Mutations in a minibinder designed against a putative quinol monooxygenase

The target was a putative quinol monooxygenase from Mycoplasmatota.

Target sequence: MVFLVITYVIKLEDKANFIVAANKYIDASRKETINLSFDYGQDKKDNEFVFVSRWTTDKAFFEHKKTPHFKEFAMTITPMLADNFVPHLIVGLR

Starting binder sequence: MSEKKKEVLEAFREYVRVLETTDDPDAYFEAEDDVMDKYEEFADDPDVTKEEFLELRDEVRAIANRVKARGGKKGAIKFFIELLYVAIDGYLR

Predicted structure:
């Protein structure tokens, strides 16, 4: 099992459009049998969003990155980013 | 040395080159998909040894460190590198 935690830092003017894009992406991702969970929330800073997802295997996440909905989300949000991000990919112990 | 390990490294170098030279999303998605396909062929090969996984990890890190020092596209490259590290470490365990 792989955990993915990402904090996105979004330009203030793009927050509403980011939420629309995120909801579409998460809804599509939750339909994949390899996705165990996928949620996000707004952090204490108004323009920061934390994504938390769990995937069956690292191989499963490779397949996720090939999907049209992943690629569409990546393209859509790239110009919305106010800062760089560092993803945290973690091998699950349970 | 596995021929498939060399193919993964060639694909990864091409992915980095594409990210550094173009803003065309189709080009860098295609290059990323090729790395993932080559890695899966490598990882699924029963003849590939634990030593070859360690060598791949070390060489991927070396390429990534040079790109980072040159100020390449940071977020996208880091994300893919972290994915490869997790995948490789999973096979080593």
């Amino acid at each position: 099992m792989v955990f993915l935690v990402i904090t996105y830092v979004i330009k203030l003017e793009d927050k509403a459009n980011f939420i629309v894009a995120a909801n579409k992406y998460i809804d599509a991702s939750r339909k994949e049998t390899i996705n165990l969970s996928f949620d996000y929330g707004q952090d204490k800073k108004d323009n920061e969003f934390v994504f938390v997802s769990r995937w069956t295997t690292d191989k499963a996440f490779f397949e996720h990155k090939k999907t049209p909905h992943f690629k569409e989300f990546a393209m859509t949000i790239t110009p919305m980013l106010a800062d760089n991000f560092v993803p945290h990919l973690i091998v699950g112990l349970r | 040395m596995s021929e498939k390990k060399k193919e993964v490294l060639e694909a990864f170098r091409e992915y980095v080159r594409v990210l550094e030279t173009t803003d065309d999303p189709d080009a860098y998605f295609e290059a990323e998909d090729d790395v993932m396909d080559k890695y899966e062929e490598f990882a699924d090969d029963p003849d590939v040894t634990k030593e070859e996984f360690l060598e791949l990890r070390d060489e991927v890190r070396a390429i990534a460190n040079r790109v980072k020092a040159r100020g390449g596209k940071k977020g996208a490259i880091k994300f893919f590198i972290e994915l490869l590290y997790v995948a490789i470490d999973g096979y080593l365990r």

All structures and binding effects are model predictions, and experiments might show otherwise.

Step 1 introduced A87F in helix 4 of the binder. Against the target, this variant was predicted to perform better than the starting design. The alanine had touched only target Phe62, whereas the phenylalanine also reached Asp58, Phe61 and Leu89. The binder shifted, bringing its Asp33, Glu40 and Lys78 against target Lys66, Lys59 and Asn84, respectively. The ring probably covered a largely hydrophobic patch that a methyl group could not fill. A87F was kept.

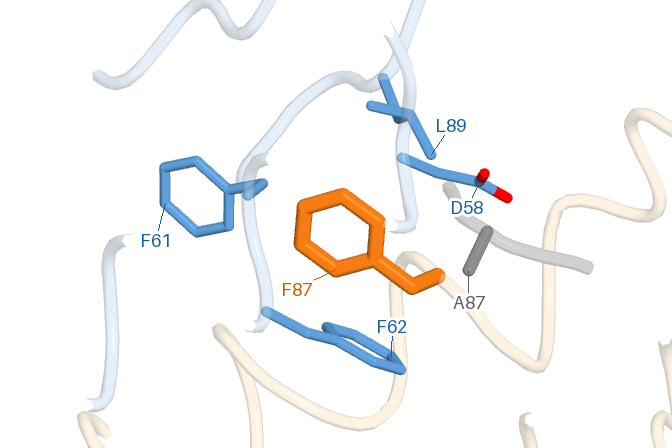
A87F near target Asp58, Phe61, Phe62 and Leu89, with the old binder laid onto the new pose, the old side chain gray, the new one orange and target residues blue. Throughout, dashed lines are the polar contacts of just the one model drawn; a bond that most other predictions lack is treated as absent in the text.

Step 2 made G72Q in a binder loop. The variant was a better predicted binder than the best design so far. Neither glycine nor glutamine made a lasting contact with the target, although binder Phe79 now met target Phe70. Replacing a flexible glycine may have altered the loop, but no direct contact explained the gain. G72Q was carried forward.

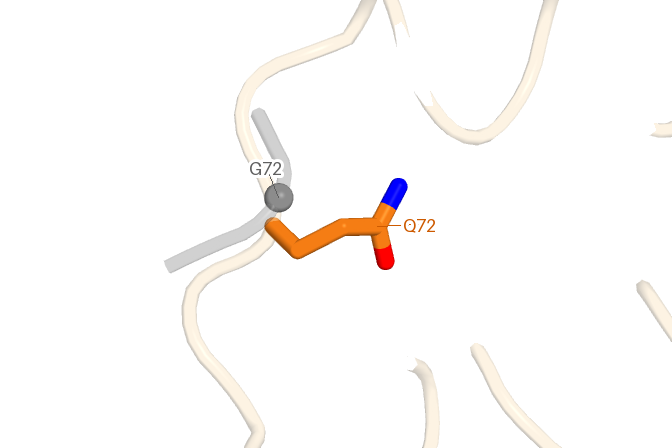
G72Q, with no target residue close enough to be drawn.

Step 3 placed E7K in helix 1. The sequence containing it was computed to bind with about unchanged tightness. Neither side chain engaged the target, which probably explained why the charge reversal mattered little, even though binder Leu83 no longer packed against target Lys65. The mutation was not kept.

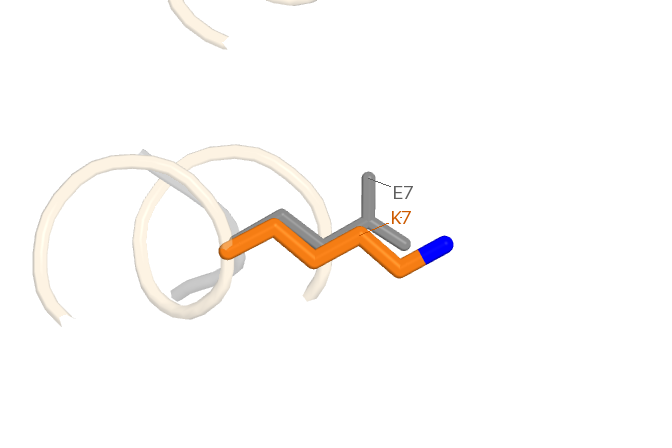
E7K, with no target residue near enough to show.

Step 4 tested F79M in helix 4. With this mutation, the binder was expected to bind less strongly. The phenylalanine had sat among target Tyr8, Phe70, Ala74, Ile77, Thr78 and Phe85, and methionine retained only Ala74 and Phe85. Binder Leu83 also lost its backbone hydrogen bond to target Lys65. Although methionine is hydrophobic, its narrow, flexible chain apparently filled this pocket less well than a broad ring. The binder kept Phe79.

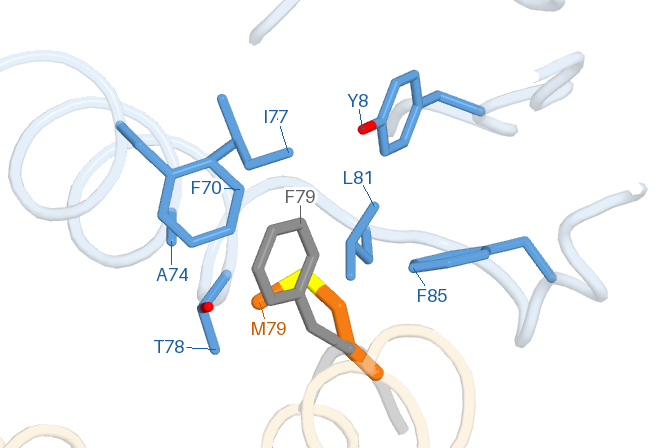
F79M among target Tyr8, Phe70, Ala74, Ile77, Thr78, Leu81 and Phe85.

Step 5 introduced F29D in helix 2. Here the mutation sharply lowered predicted binding. The ring had rested against target Lys71, Ala74 and Met75, whereas aspartate touched Lys66 and formed a salt bridge with Lys71. Binder Asp33 gained a salt bridge to target Lys66, but binder Pro25 and Met36 gave up some of their earlier packing. The new charge pairs probably could not repay the loss of nonpolar contact, and F29D was discarded.

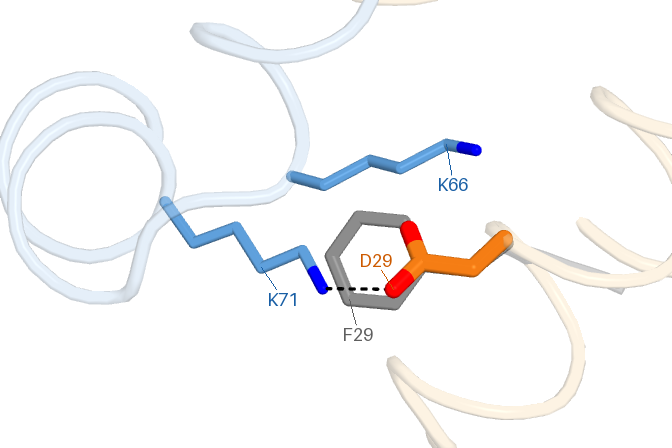
F29D near target Lys66 and Lys71, with the old binder laid onto the new pose.

Step 6 made A76L in helix 4. Versus the best design so far, this variant was predicted to be the stronger binder. Alanine had only grazed target Thr78, and leucine lightly brushed both Thr78 and Met75. The larger side chain may have added nonpolar cover at the edge of the pocket holding binder Phe79, though such faint contacts offered only a partial explanation. A76L was kept.

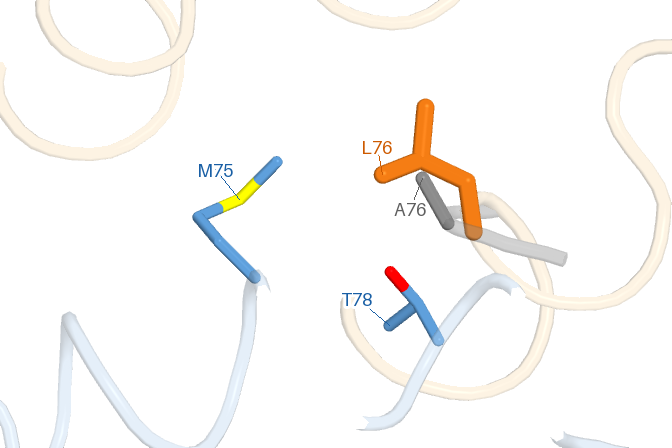
A76L beside target Met75 and Thr78.

Step 7 placed L19F in helix 1. Against the target, the variant was modelled to perform far worse than the best design so far. Neither residue made steady contact with the target, so the cause was presumably indirect. Binder Phe79 lost target Thr78, which binder Leu76 now contacted, and the hydrogen bond from the binder's Leu83 backbone to target Lys65 disappeared. The bulkier ring may have disturbed packing between the binder's own helices. L19F was dropped.

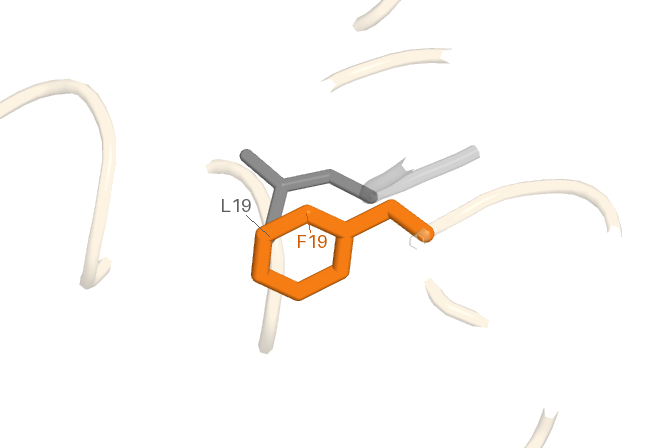
L19F, with no target residue within drawing distance.

Step 8 tested E82Q in helix 4. This variant was a much worse predicted binder than the best design so far. Glutamate had lain against target Phe85 and Pro87, and glutamine kept only Pro87. Binder Phe79 lost target Ile77, and binder Leu83 again lost its backbone hydrogen bond. The glutamate had formed no salt bridge with the target, so the contacts did not fully explain why a neutral residue of similar size cost so much. The mutation was rejected.

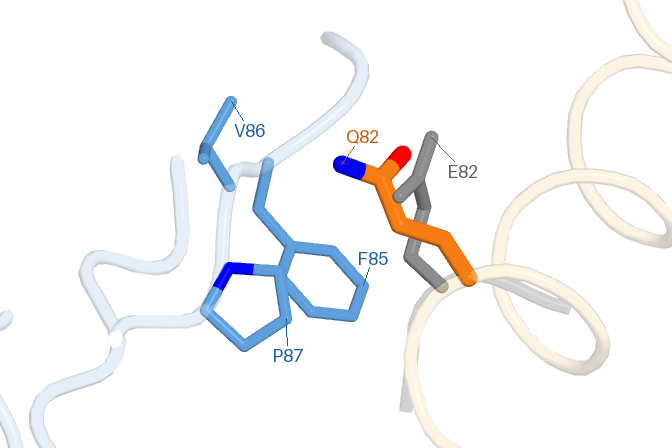
E82Q beside target Phe85, Val86 and Pro87.

Step 9 introduced L83I, also in helix 4. The sequence containing it was predicted to bind more loosely. Leucine had contacted target Phe61, Lys65, Phe70 and Pro87. Isoleucine exchanged Phe70 and Pro87 for Ile6 and Phe85, and the backbone hydrogen bond to target Lys65 was lost. Branching closer to the main chain probably fitted this site less well, despite the similar size and hydrophobicity. The leucine stayed.

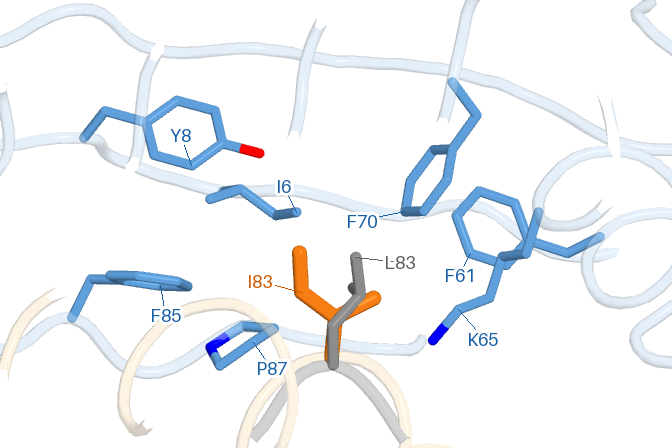
L83I among target Ile6, Tyr8, Phe61, Lys65, Phe70, Phe85 and Pro87.

Step 10 combined P25H in helix 2 with E82M in helix 4. So mutated, the binder was expected to bind far less strongly. Histidine preserved the proline's contact with target Met75, while methionine only skimmed target Phe85 and Pro87. Binder Phe79 and Phe80 lost target Thr78 and Met75, respectively, and binder Leu83 lost its backbone hydrogen bond. The resemblance to E82Q was consistent with a need for the glutamate, but the effects of the two mutations could not be separated. Neither was kept.

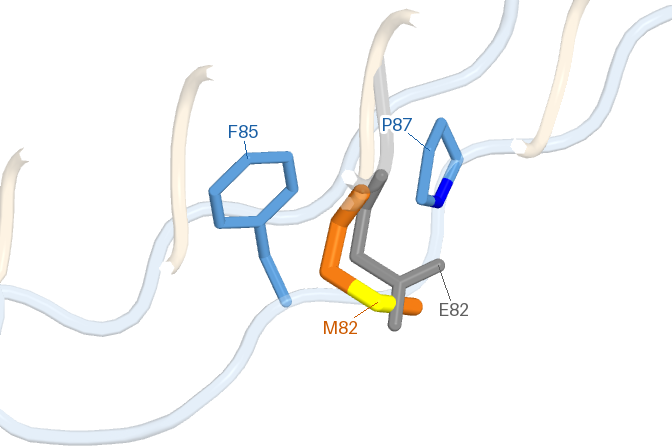
E82M beside target Phe85 and Pro87.

Step 11 paired E40W in helix 2 with K78N in helix 4. Here the mutations raised predicted binding. Binder Glu40 had touched target Lys59 and Phe62 while lying near the like-charged Glu63, and tryptophan instead lay against target Asp58 and Lys59. At position 78, asparagine still touched target Asn84 but hydrogen-bonded to the backbone of target Phe85, whereas lysine had bonded to Asn84. Packing also changed elsewhere, with binder Glu32, Phe87 and Leu92 gaining contacts and Phe29, Asp33 and Met36 losing some. Relief of charge repulsion and the new hydrogen bond were both plausible contributors, though neither mutation was tested alone. Both were carried forward.

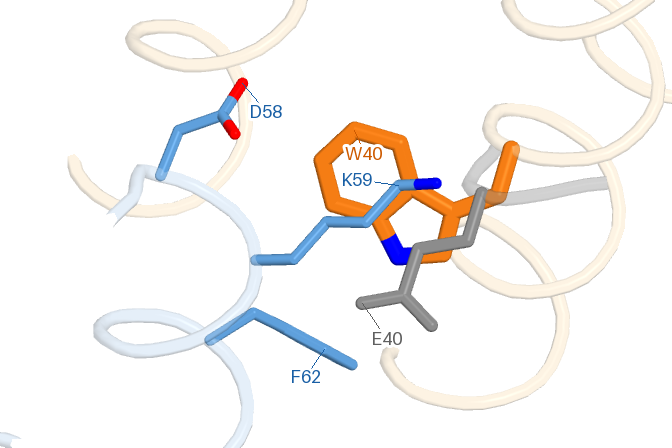
E40W near target Asp58, Lys59 and Phe62.

Step 12 repeated F79M on the updated binder. Versus the best design so far, the variant was predicted to be the weaker binder. Methionine reached target Ala74, Ile77 and Phe85 but gave up the ring's contacts with Tyr8, Phe70, Thr78 and Leu81. A new salt bridge between binder Asp37 and target Lys66 apparently did not compensate. As in step 4, the pocket seemed to suit the aromatic ring, which was retained.

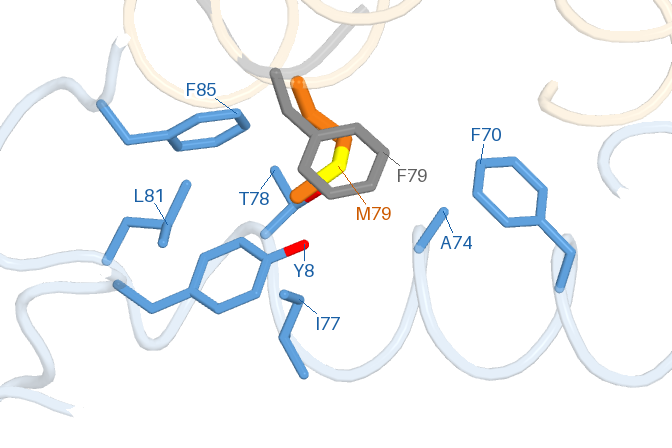
F79M with target Tyr8, Phe70, Ala74, Ile77, Thr78, Leu81 and Phe85.

Step 13 made D44T in helix 2. Against the target, this variant was computed to perform worse than the best design so far. Aspartate had formed a salt bridge with target Lys59, whereas the neutral threonine held no stable target contact. Loss of that charge pair was the likely cause, even though binder Asp37 gained one with target Lys66. D44T was discarded.

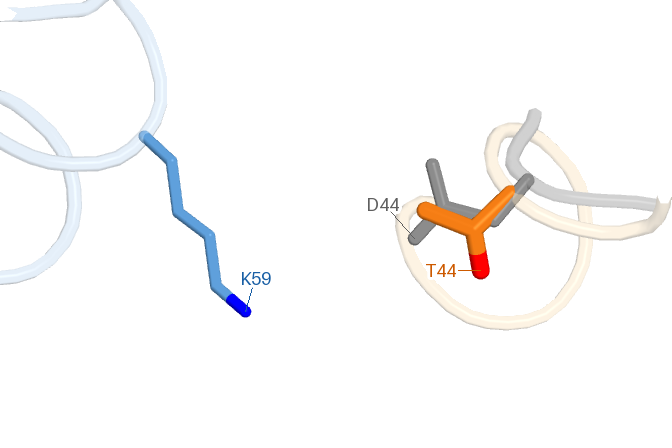
D44T near target Lys59.

Step 14 tested V86A in helix 4. The variant was a worse predicted binder than the best design so far. Valine had spanned target Pro87 and Leu89, while alanine reached only Pro87. Binder Asn78 also lost its hydrogen bond to the backbone of target Phe85. The smaller side chain probably left this nonpolar surface less well covered, and the valine was kept.

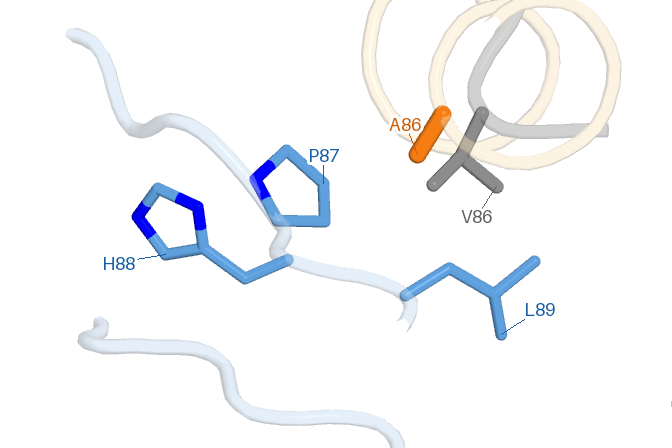
V86A beside target Pro87, His88 and Leu89.

Step 15 repeated L83I. The sequence containing it was modelled to bind more loosely. Isoleucine touched target Ile6, Lys65 and Phe85, but lacked the leucine's contact with Pro87 and its backbone hydrogen bond to Lys65. The same losses had appeared in step 9, supporting the inference that side-chain shape mattered here. The mutation was rejected.

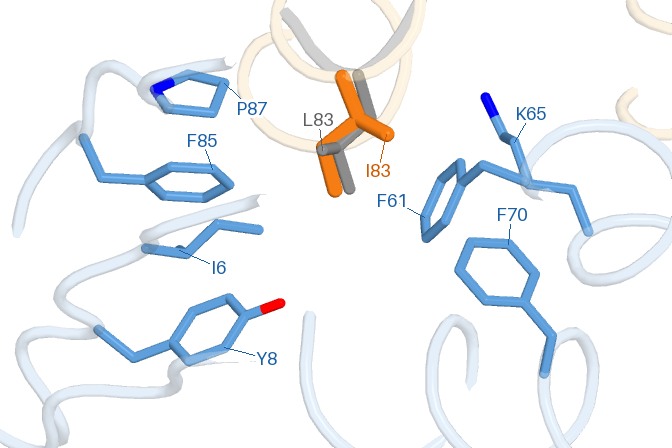
L83I with target Ile6, Tyr8, Phe61, Lys65, Phe70, Phe85 and Pro87.

Step 16 combined W40V in helix 2 with F80A in helix 4. With these mutations, the binder was expected to bind much less strongly. Valine kept the tryptophan's contact with target Lys59 but traded Asp58 for Phe62. Alanine lost the phenylalanine's packing against target Met75 and only grazed Lys65. Binder Asn78 also lost its hydrogen bond to the target. Removing two large aromatic side chains probably loosened the interface, although the share of each was unknown. Neither mutation was kept.

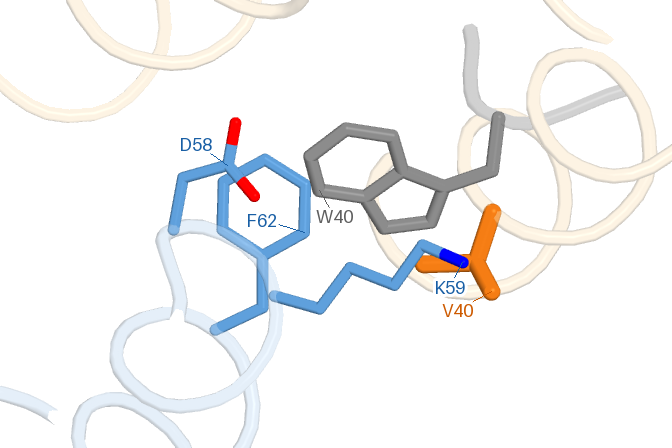
W40V near target Asp58, Lys59 and Phe62.

The best design overall came from step 11 and carried E40W, G72Q, A76L, K78N and A87F. It was predicted to bind far better than the starting design, and its interface was modelled with confidence.

Final binder sequence: MSEKKKEVLEAFREYVRVLETTDDPDAYFEAEDDVMDKYWEFADDPDVTKEEFLELRDEVRAIANRVKARGQKKGLINFFIELLYVFIDGYLR

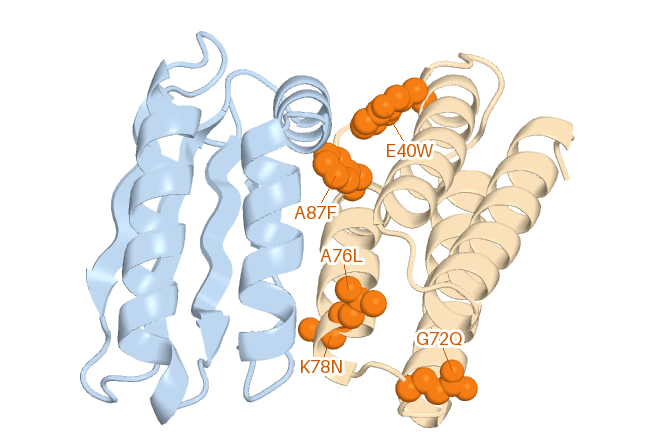
The whole final complex, with the target pale blue, the binder pale orange and the side chains that differ from the start shown as orange spheres.

Overall, the predictions favored a largely hydrophobic interface carried by binder helices 2 and 4. On helix 4, they favored phenylalanine at 79 in the pocket lined by target Tyr8, Phe70, Ile77 and Phe85, and another at 87 against target Phe61, Phe62 and Leu89, supported by leucines at 76 and 83 and valine at 86. On helix 2, they favored phenylalanine at 29 against target Lys71 and an acidic residue at 44 opposite target Lys59. Binder Trp40 and Asn78 were supported only as a pair, and Phe80 only together with Trp40. Binder Glu82 and Gln72 were also preferred, for reasons the contacts left unclear. The predictions argued against shrinking the hydrophobic side chains at the interface, replacing the ring at 79 with a flexible chain or that at 29 with a negative charge, placing isoleucine at 83, neutralizing position 82, and adding bulk at 19.